The target was a member of the universal stress protein family from Plesiomonas. Its binding site combined a short helix and neighbouring loops, rich in hydrophobic side chains, with charged and polar residues around the edge.

Target sequence: MFQRILVPIDLNECDVIDRTMQMAVEQVRLSGGELHLVHVLPVIHVAIVSNFFPPDATARMRESSEQRLQQLQAQYVPSDIRCHRHVAEGKTYEAIIDVAVAQGCDLIMMPSQERSQLDRVMLGSVAEKVVAYSPVHVLVIKPDSDSE

The starting design, a helical minibinder of 64 residues: MEEIKKLLKEMIRFARKYYDDIDEYRHDMLYLMRMAVKFYYGGDESKNLSSKELNEIFDEVMNE

This is the structural model for those sequences.
């Protein structure tokens, strides 16, 4: 059973995390383990941020992200489950992996992203790279199958 | 509307100076574009662009 599960959360696309959070809670409840929630602020290059954003943008984004993660924890994670929140910066897929390793996680549980009705089976670019580069087990949560 | 679209395109063109294949980082760039719109309009959610609109802007620059 998995003891330390990391759930990456894209705070701009929260409508896809419901199933992933429910499954992660169920898993750590069975194992007696703990959850780690991570949101990445994608500061892919400091020059982009400095040229197109106010000087305090990163600090404001971090503060807002922490508040939003706390709200999501309260919404999805029962109070009897140990849960840690992380706001990381960097390239999203690298930061996810770095947090998983630093926190000693044994599983990364993340949603697959649907692109369009024409492309039903899509592994999002972040999930694809996490699967490709992670030294930690990765479970990609598929969307609901509506085949009855 | 036209001013924010111009700003977002400039941001994408600027990012291409550092990454030959910025499309590899589309998710991260779209996130930054959303935040740039938010800061530009002071958090007015009625001014937010949809994922479809942001992807269209991104694609316009990629097809230049």
């Amino acid at each position: 059973m998995f003891q330390r599960i990391l759930v990456p959360i894209d705070l701009n696309e929260c409508d896809v995390i419901d199933r992933t959070m429910q499954m992660a809670v169920e898993q750590v409840r069975l194992s007696g383990g703990e959850l780690h929630l991570v949101h990445v602020l994608p500061v892919i290059h400091v020059a982009i941020v400095s040229n197109f954003f106010p000087p305090d943008a990163t600090a404001r984004m971090r503060e807002s992200s922490e508040q939003r993660l706390q709200q999501l924890q309260a919404q999805y994670v029962p109070s009897d489950i140990r849960c840690h929140r992380h706001v990381a910066e960097g390239k999203t897929y690298e930061a996810i992996i770095d947090v998983a390793v630093a926190q000693g996680c044994d599983l990364i549980m993340m949603p697959s992203q649907e692109r369009s009705q024409l492309d039903r089976v899509m592994l999002g670019s972040v999930a694809e790279k996490v699967v490709a580069y992670s030294p930690v087990h990765v479970l990609v949560i598929k969307p609901d199958s509506d085949s009855e | 509307m036209e001013e924010i679209k111009k700003l977002l395109k400039e941001m994408i063109r600027f990012a291409r100076k550092y990454y030959d294949d910025i499309d590899e980082y589309r998710h991260d760039m779209l996130y930054l574009m959303r935040m740039a719109v938010k800061f530009y309009y002071g958090g007015d959610e009625s001014k937010n662009l949809s994922s479809k609109e942001l992807n269209e802007i991104f694609d316009e620059v990629m097809n230049e």

All structures and effects described here were predicted by computation and judged at the interface, and none was measured. Initially, binder helix 1 lay against target I48 and F52, while helix 2 covered target I44, F53 and M61. Every substitution was made in the binder, on the best design so far, called the parent sequence.

The first design was M29D+F39D. In helix 2, M29 had touched target I44, and F39 had nestled among target F53, P54, A57, R60 and M61. The model indicated greatly impaired binding. No reliable complex emerged, probably because placing carboxylates against largely nonpolar surfaces strips away their water and offers little in return.

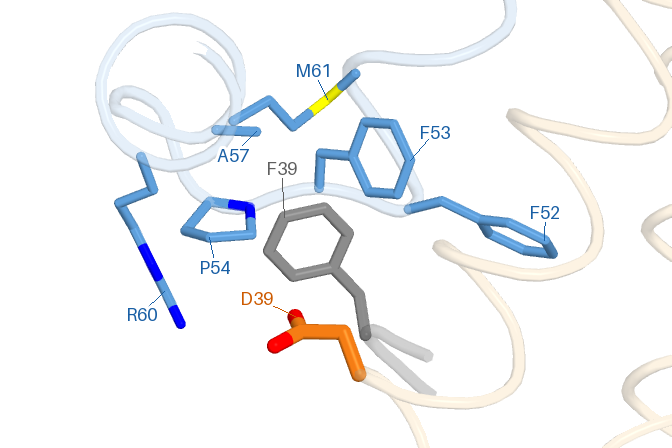
F39D near target F53, P54, A57, R60 and M61, with the old side chain gray, the new one orange and target residues blue. Throughout, dashed lines are the polar contacts of just the one model drawn; the text follows the consensus of the predictions, so the two can differ.

L32K+F39L changed the same phenylalanine together with L32, which had rested on target F53. The binder bearing this pair was predicted to underperform the parent sequence by a wide margin. It could not be placed with confidence. A buried lysine charge was a plausible cause, although losing the aromatic ring may also have mattered.

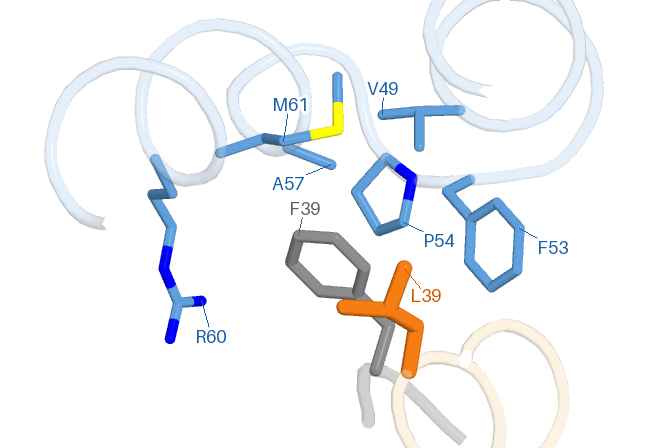
F39L beside target F53, P54, A57, R60 and M61.

Y19Q+H27N replaced two hydrogen-bonding residues: the binder's loop residue Y19 had bonded to the backbone of target I44, and H27 in helix 2 to target D10. The computed outcome was a loss of binding. The binder shifted, with Q19 only grazing target I44 and N27 grazing target N12 and E13. The shorter amides presumably could not reach the old partners.

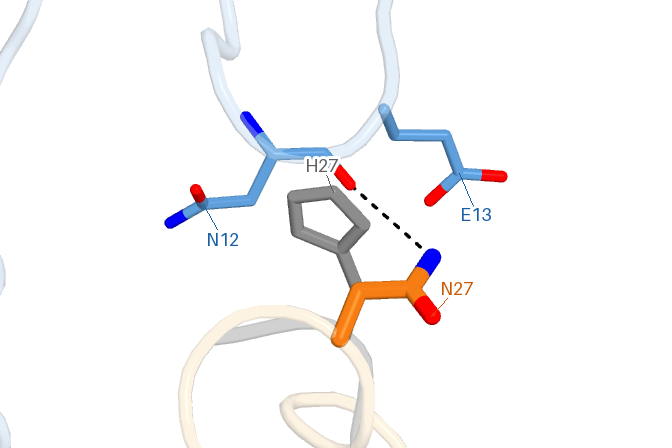
H27N near target N12 and E13, with the old binder laid onto the new pose.

Next came M11L+S51K. M11 in helix 1 had contacted target I48, F52 and F53, while S51 in helix 3 had no lasting partner. This variant's affinity was estimated to be higher than that of the parent sequence, and both substitutions were carried forward. L11 kept both target phenylalanines, and K51 formed a salt bridge with target E13. The added charge pair, the less flexible leucine, or both could have helped.

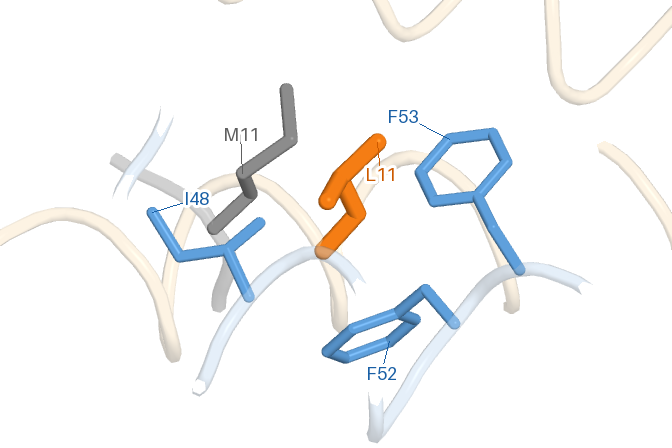
M11L beside target I48, F52 and F53.

In L7F+N55H, the helix 1 leucine had leaned on target F52, and the helix 3 asparagine had made no steady contact. Modelling pointed to improved binding, so this design became the parent sequence. F7 still met target F52, while H55 found no partner. Contact between aromatic rings was the likelier explanation, although neither substitution was tested alone.

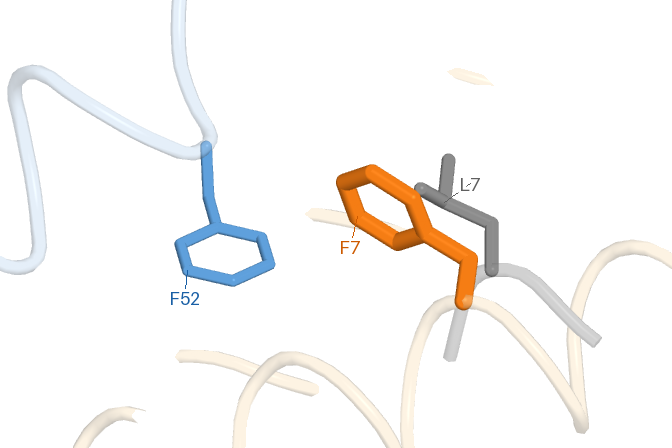
L7F next to target F52.

E10D+A15Q altered helix 1, where E10 had brushed target F52 and A15 had sat against target I48. This binder was predicted to fall far short of the parent sequence. D10 made no steady contact, and Q15 hydrogen-bonded to the backbone of target V43 and H45. The pose moved, pulling binder F14 off target N51 and F52. Glutamine may have been too large for the space, so that its new bonds came at the expense of packing.

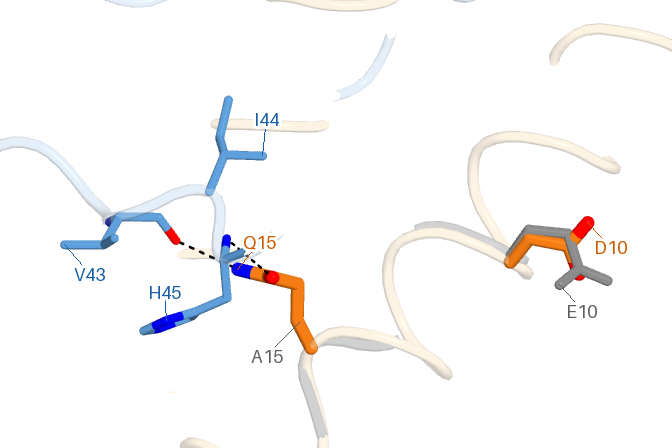
A15Q and E10D with target V43, I44 and H45, the old binder overlaid on the new pose.

L11Q+K38F exchanged the leucine lying on target F52 and F53 and a helix 2 lysine that had hydrogen-bonded to target S64. The predicted result was a large loss of binding. In a shifted pose, Q11 retained only target F52, and F38 had no stable partner. A polar amide probably suited the aromatic patch poorly, and phenylalanine could not replace the lysine's hydrogen bond.

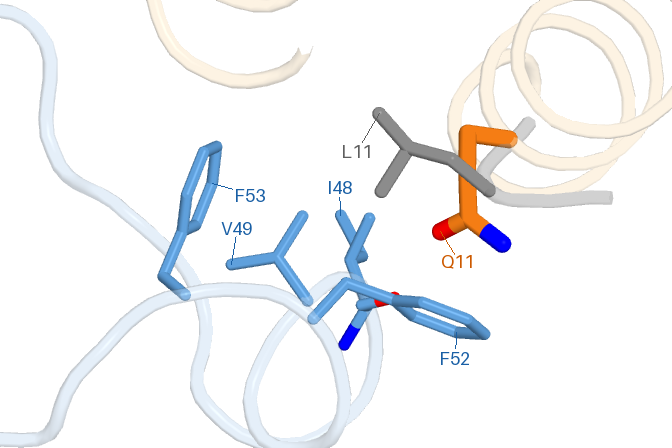
L11Q among target I48, V49, F52 and F53.

L11I+K51S changed that leucine again, along with K51, which in the parent sequence formed salt bridges with target E13 and D119. Estimated affinity was much lower than that of the parent sequence. I11 touched target F52 but not F53, and S51 offered just a hydrogen bond to target E13. Both the lost charge and the shape of isoleucine, which branches closer to the backbone than leucine, may have contributed.

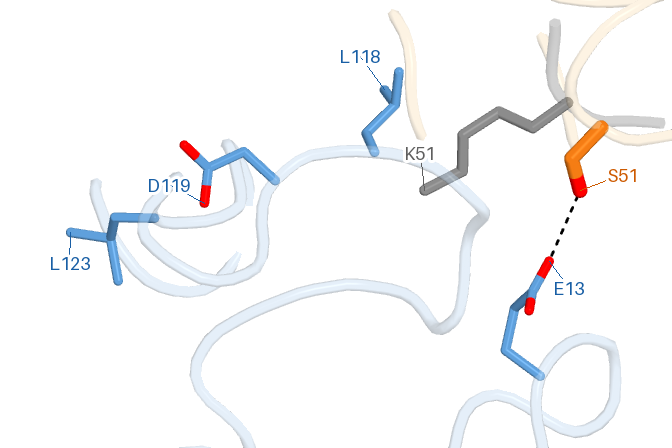
K51S near target E13, L118, D119 and L123.

For F7M+E24L, the old contacts were F7 with target F52 and a salt bridge from E24, in helix 2, to target K91. The model reported severely impaired binding. M7 scarcely reached target F52, and L24 made a backbone hydrogen bond to target K129. Giving up ring packing and a charge pair together apparently outweighed the contacts gained elsewhere on helix 2.

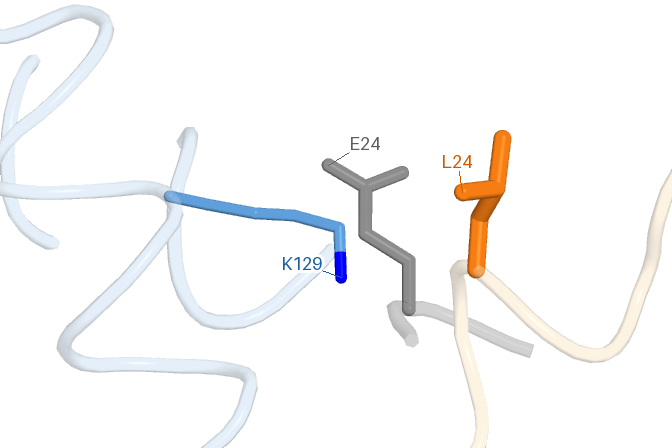
E24L near target K129, with the old binder superimposed on the new pose.

F7T+M35W paired another replacement of the ring on target F52 with a change at M35, which had lain against target F53 and M61 from helix 2. The resulting binder was expected to perform far below the parent sequence. T7 hardly touched target F52, while W35 met target M61 and S64 but left F53. Threonine was probably too short, and tryptophan perhaps too bulky for the methionine's niche.

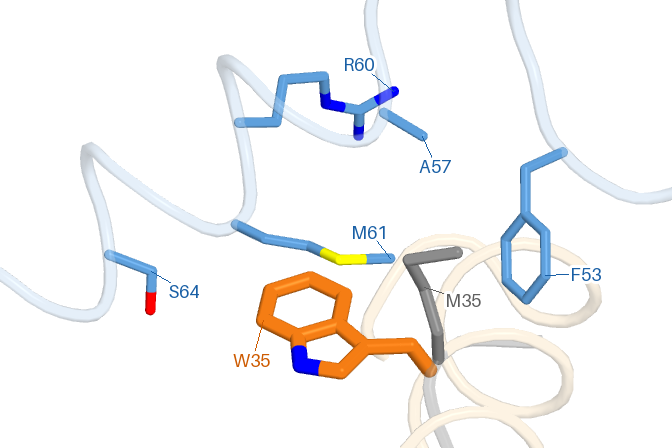
M35W among target F53, A57, R60, M61 and S64.

In F14E+A36W, F14 of helix 1 had covered target I48, N51 and F52, and A36 of helix 2 had abutted target F53. The modelled outcome was a steep loss of binding. E14 hydrogen-bonded to target N51 and kept F52 but not I48. W36 touched both target phenylalanines and bonded to the F52 backbone, yet binder F7 and M35 lost their contacts with those rings. The tryptophan may have crowded out its neighbours while the glutamate removed hydrophobic cover.

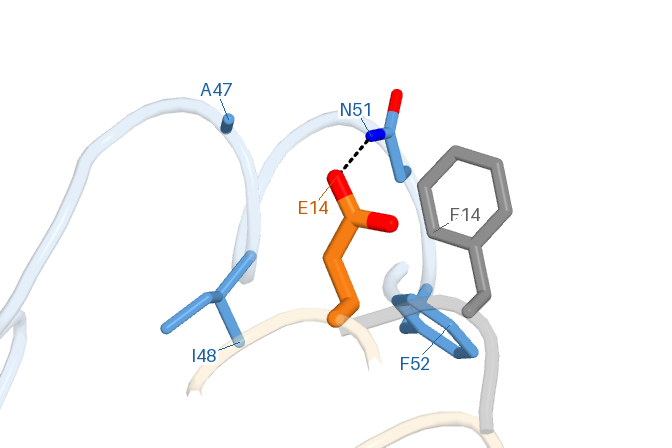
F14E beside target A47, I48, N51 and F52.

L11R+D23A involved the leucine on target F52 and F53 and a helix 2 aspartate that had only skimmed target M122. This variant's affinity was estimated to be far below that of the parent sequence. R11 left both rings and hydrogen-bonded to the backbone of target I48, while A23 lightly touched target S125. The binder moved, likely because the aromatic patch could not accommodate a charged group at this position.

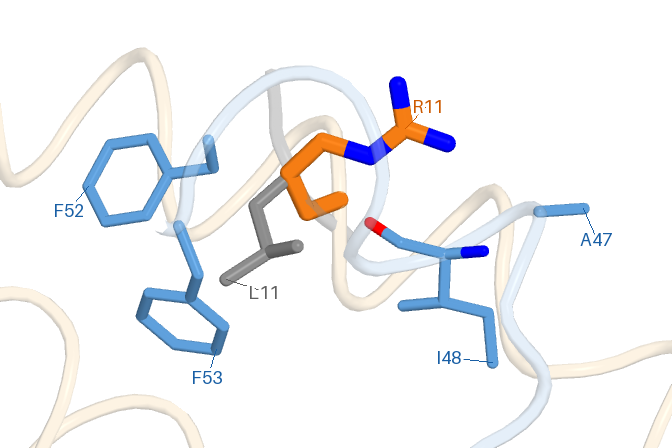
L11R near target A47, I48, F52 and F53.

F7W+L11V changed neighbours on helix 1 that had shared target F52, with L11 also reaching target F53. The prediction was strongly impaired binding. W7 contacted both rings and V11 only F52, and the salt bridge from binder E24 to target K91 disappeared. Valine, like isoleucine, branches near the backbone and favors helices less than leucine does, and a larger ring nearby seemingly could not compensate.

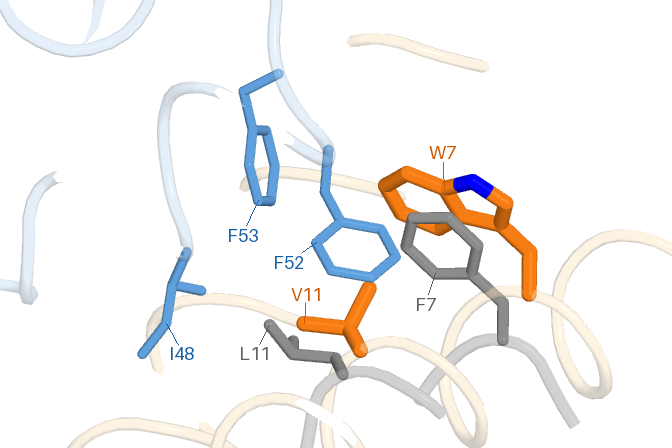
L11V and F7W with target I48, F52 and F53.

F14W+R34L replaced the ring on target I48, N51 and F52, and a helix 2 arginine resting against target N12. The binder bearing them was predicted to underperform the parent sequence. L34 kept target N12, and W14 lay on target A47, N51 and F52. The pose shifted, separating binder L11 from target F53 and binder A15 from target I48, which suggested that the larger ring fitted only by displacing helix 1.

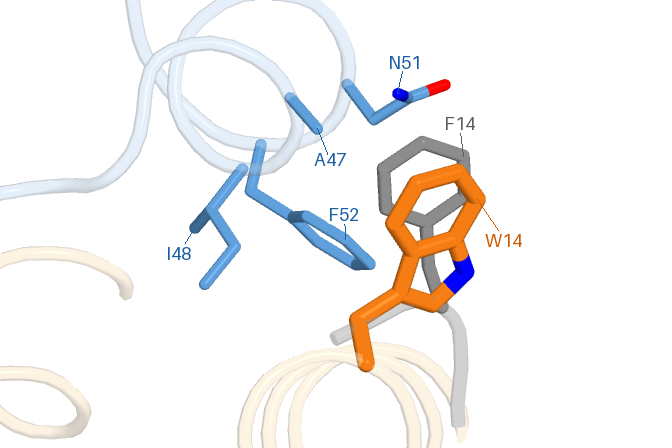
F14W beside target A47, I48, N51 and F52.

F14V+R34S put smaller residues at the same positions, starting from the same contacts. The calculated outcome was a large loss of binding. The binder again shifted, V14 held only target F52, and S34 had no regular partner. Valine probably covered too little of the surface that phenylalanine had spanned, though losing target N12 could have added to the cost.

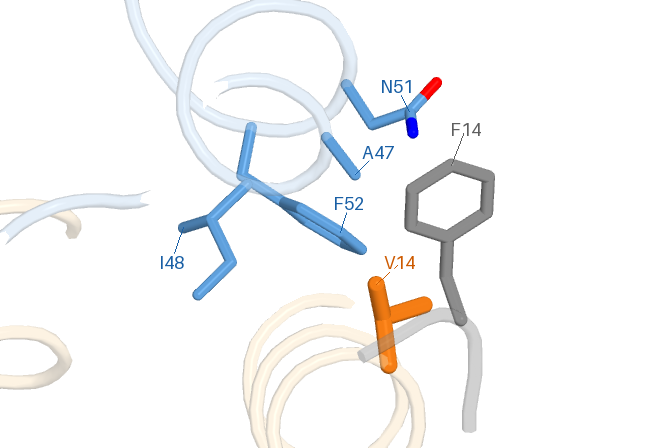
F14V facing target A47, I48, N51 and F52.

In Y19I+F39Y, the loop tyrosine had only brushed target I44 and I48 in the parent sequence, while F39 still sat among target F53, P54, A57, R60 and M61. Predicted affinity fell far below that of the parent sequence. I19 settled against target I44, H45 and I48, but Y39 lost target R60 and M61. The added hydroxyl may have kept the ring from seating fully, although an effect of the loop substitution could not be excluded.

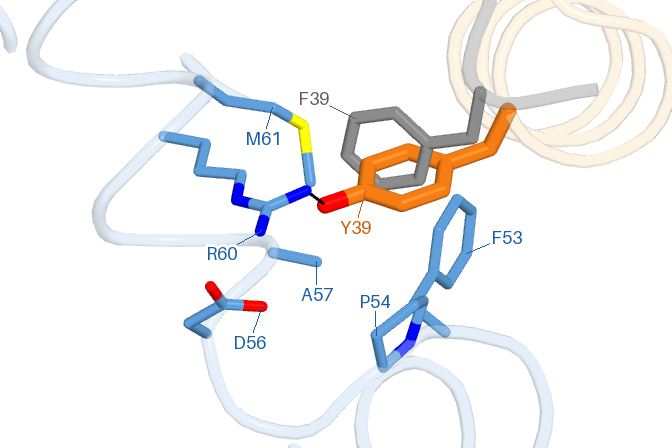
F39Y among target F53, P54, A57, R60 and M61.

R26L+L32R swapped residue types within helix 2, where R26 had no steady target contact and L32 had touched target I44 and F53. The model indicated greatly weakened binding. It gave no trustworthy pose, so there were no contacts to interpret. As with the earlier lysine at binder position 32, a charge in the hydrophobic centre of the interface was the likely problem.

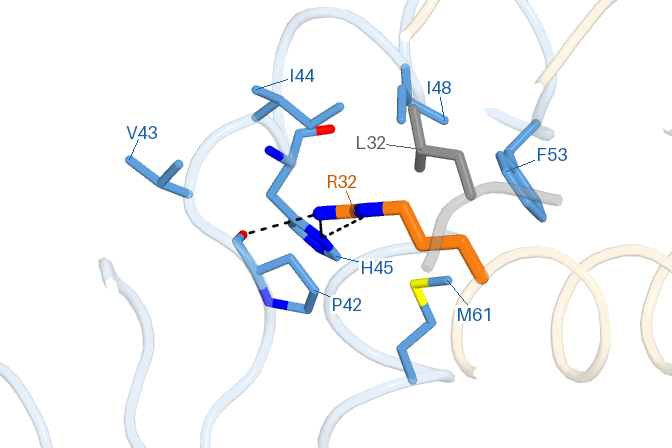
L32R with target I44, I48, F53 and M61.

The best design overall was therefore L7F+M11L+S51K+N55H, which had a confidently modelled interface and was predicted to bind far better than the starting design.

Its sequence: MEEIKKFLKELIRFARKYYDDIDEYRHDMLYLMRMAVKFYYGGDESKNLSKKELHEIFDEVMNE

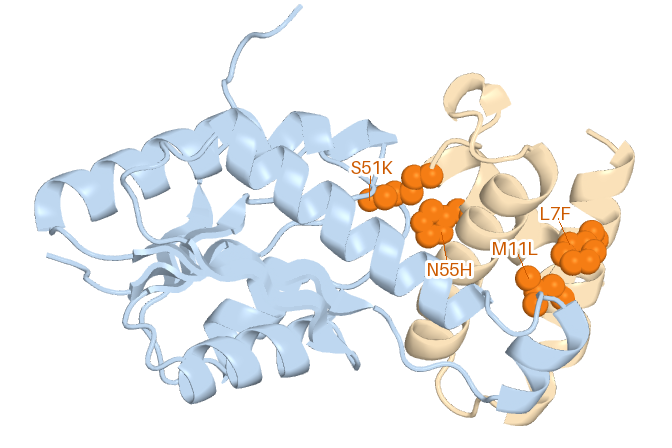
The whole final complex, with the target pale blue, the binder pale orange and the side chains of L7F+M11L+S51K+N55H as orange spheres.

Taken together, the predictions favored a binder that enclosed target I44, I48, F52 and F53 in closely fitted hydrophobic side chains. On binder helix 1, that meant phenylalanine at 7 and 14, leucine at 11 and a small residue at 15. On helix 2, it meant leucine at 32, flexible methionine at 35, a small residue at 36 and phenylalanine at 39. Binder Y18 and Y31 added packing but were never varied. At the rim, the favored design had complementary charges, with binder K51 facing target E13 and D119, and binder E24 facing target K91.

Because substitutions always came in pairs, each single-position preference remained an inference. With that caution, the predictions argued against charged or polar groups at binder positions 11, 14, 32 and 39, branching near the backbone at 11, extra bulk at 15, 35 and 36, and removal of the rim salt bridges. New hydrogen bonds did not rescue designs that had lost packing around the target's F52 and F53.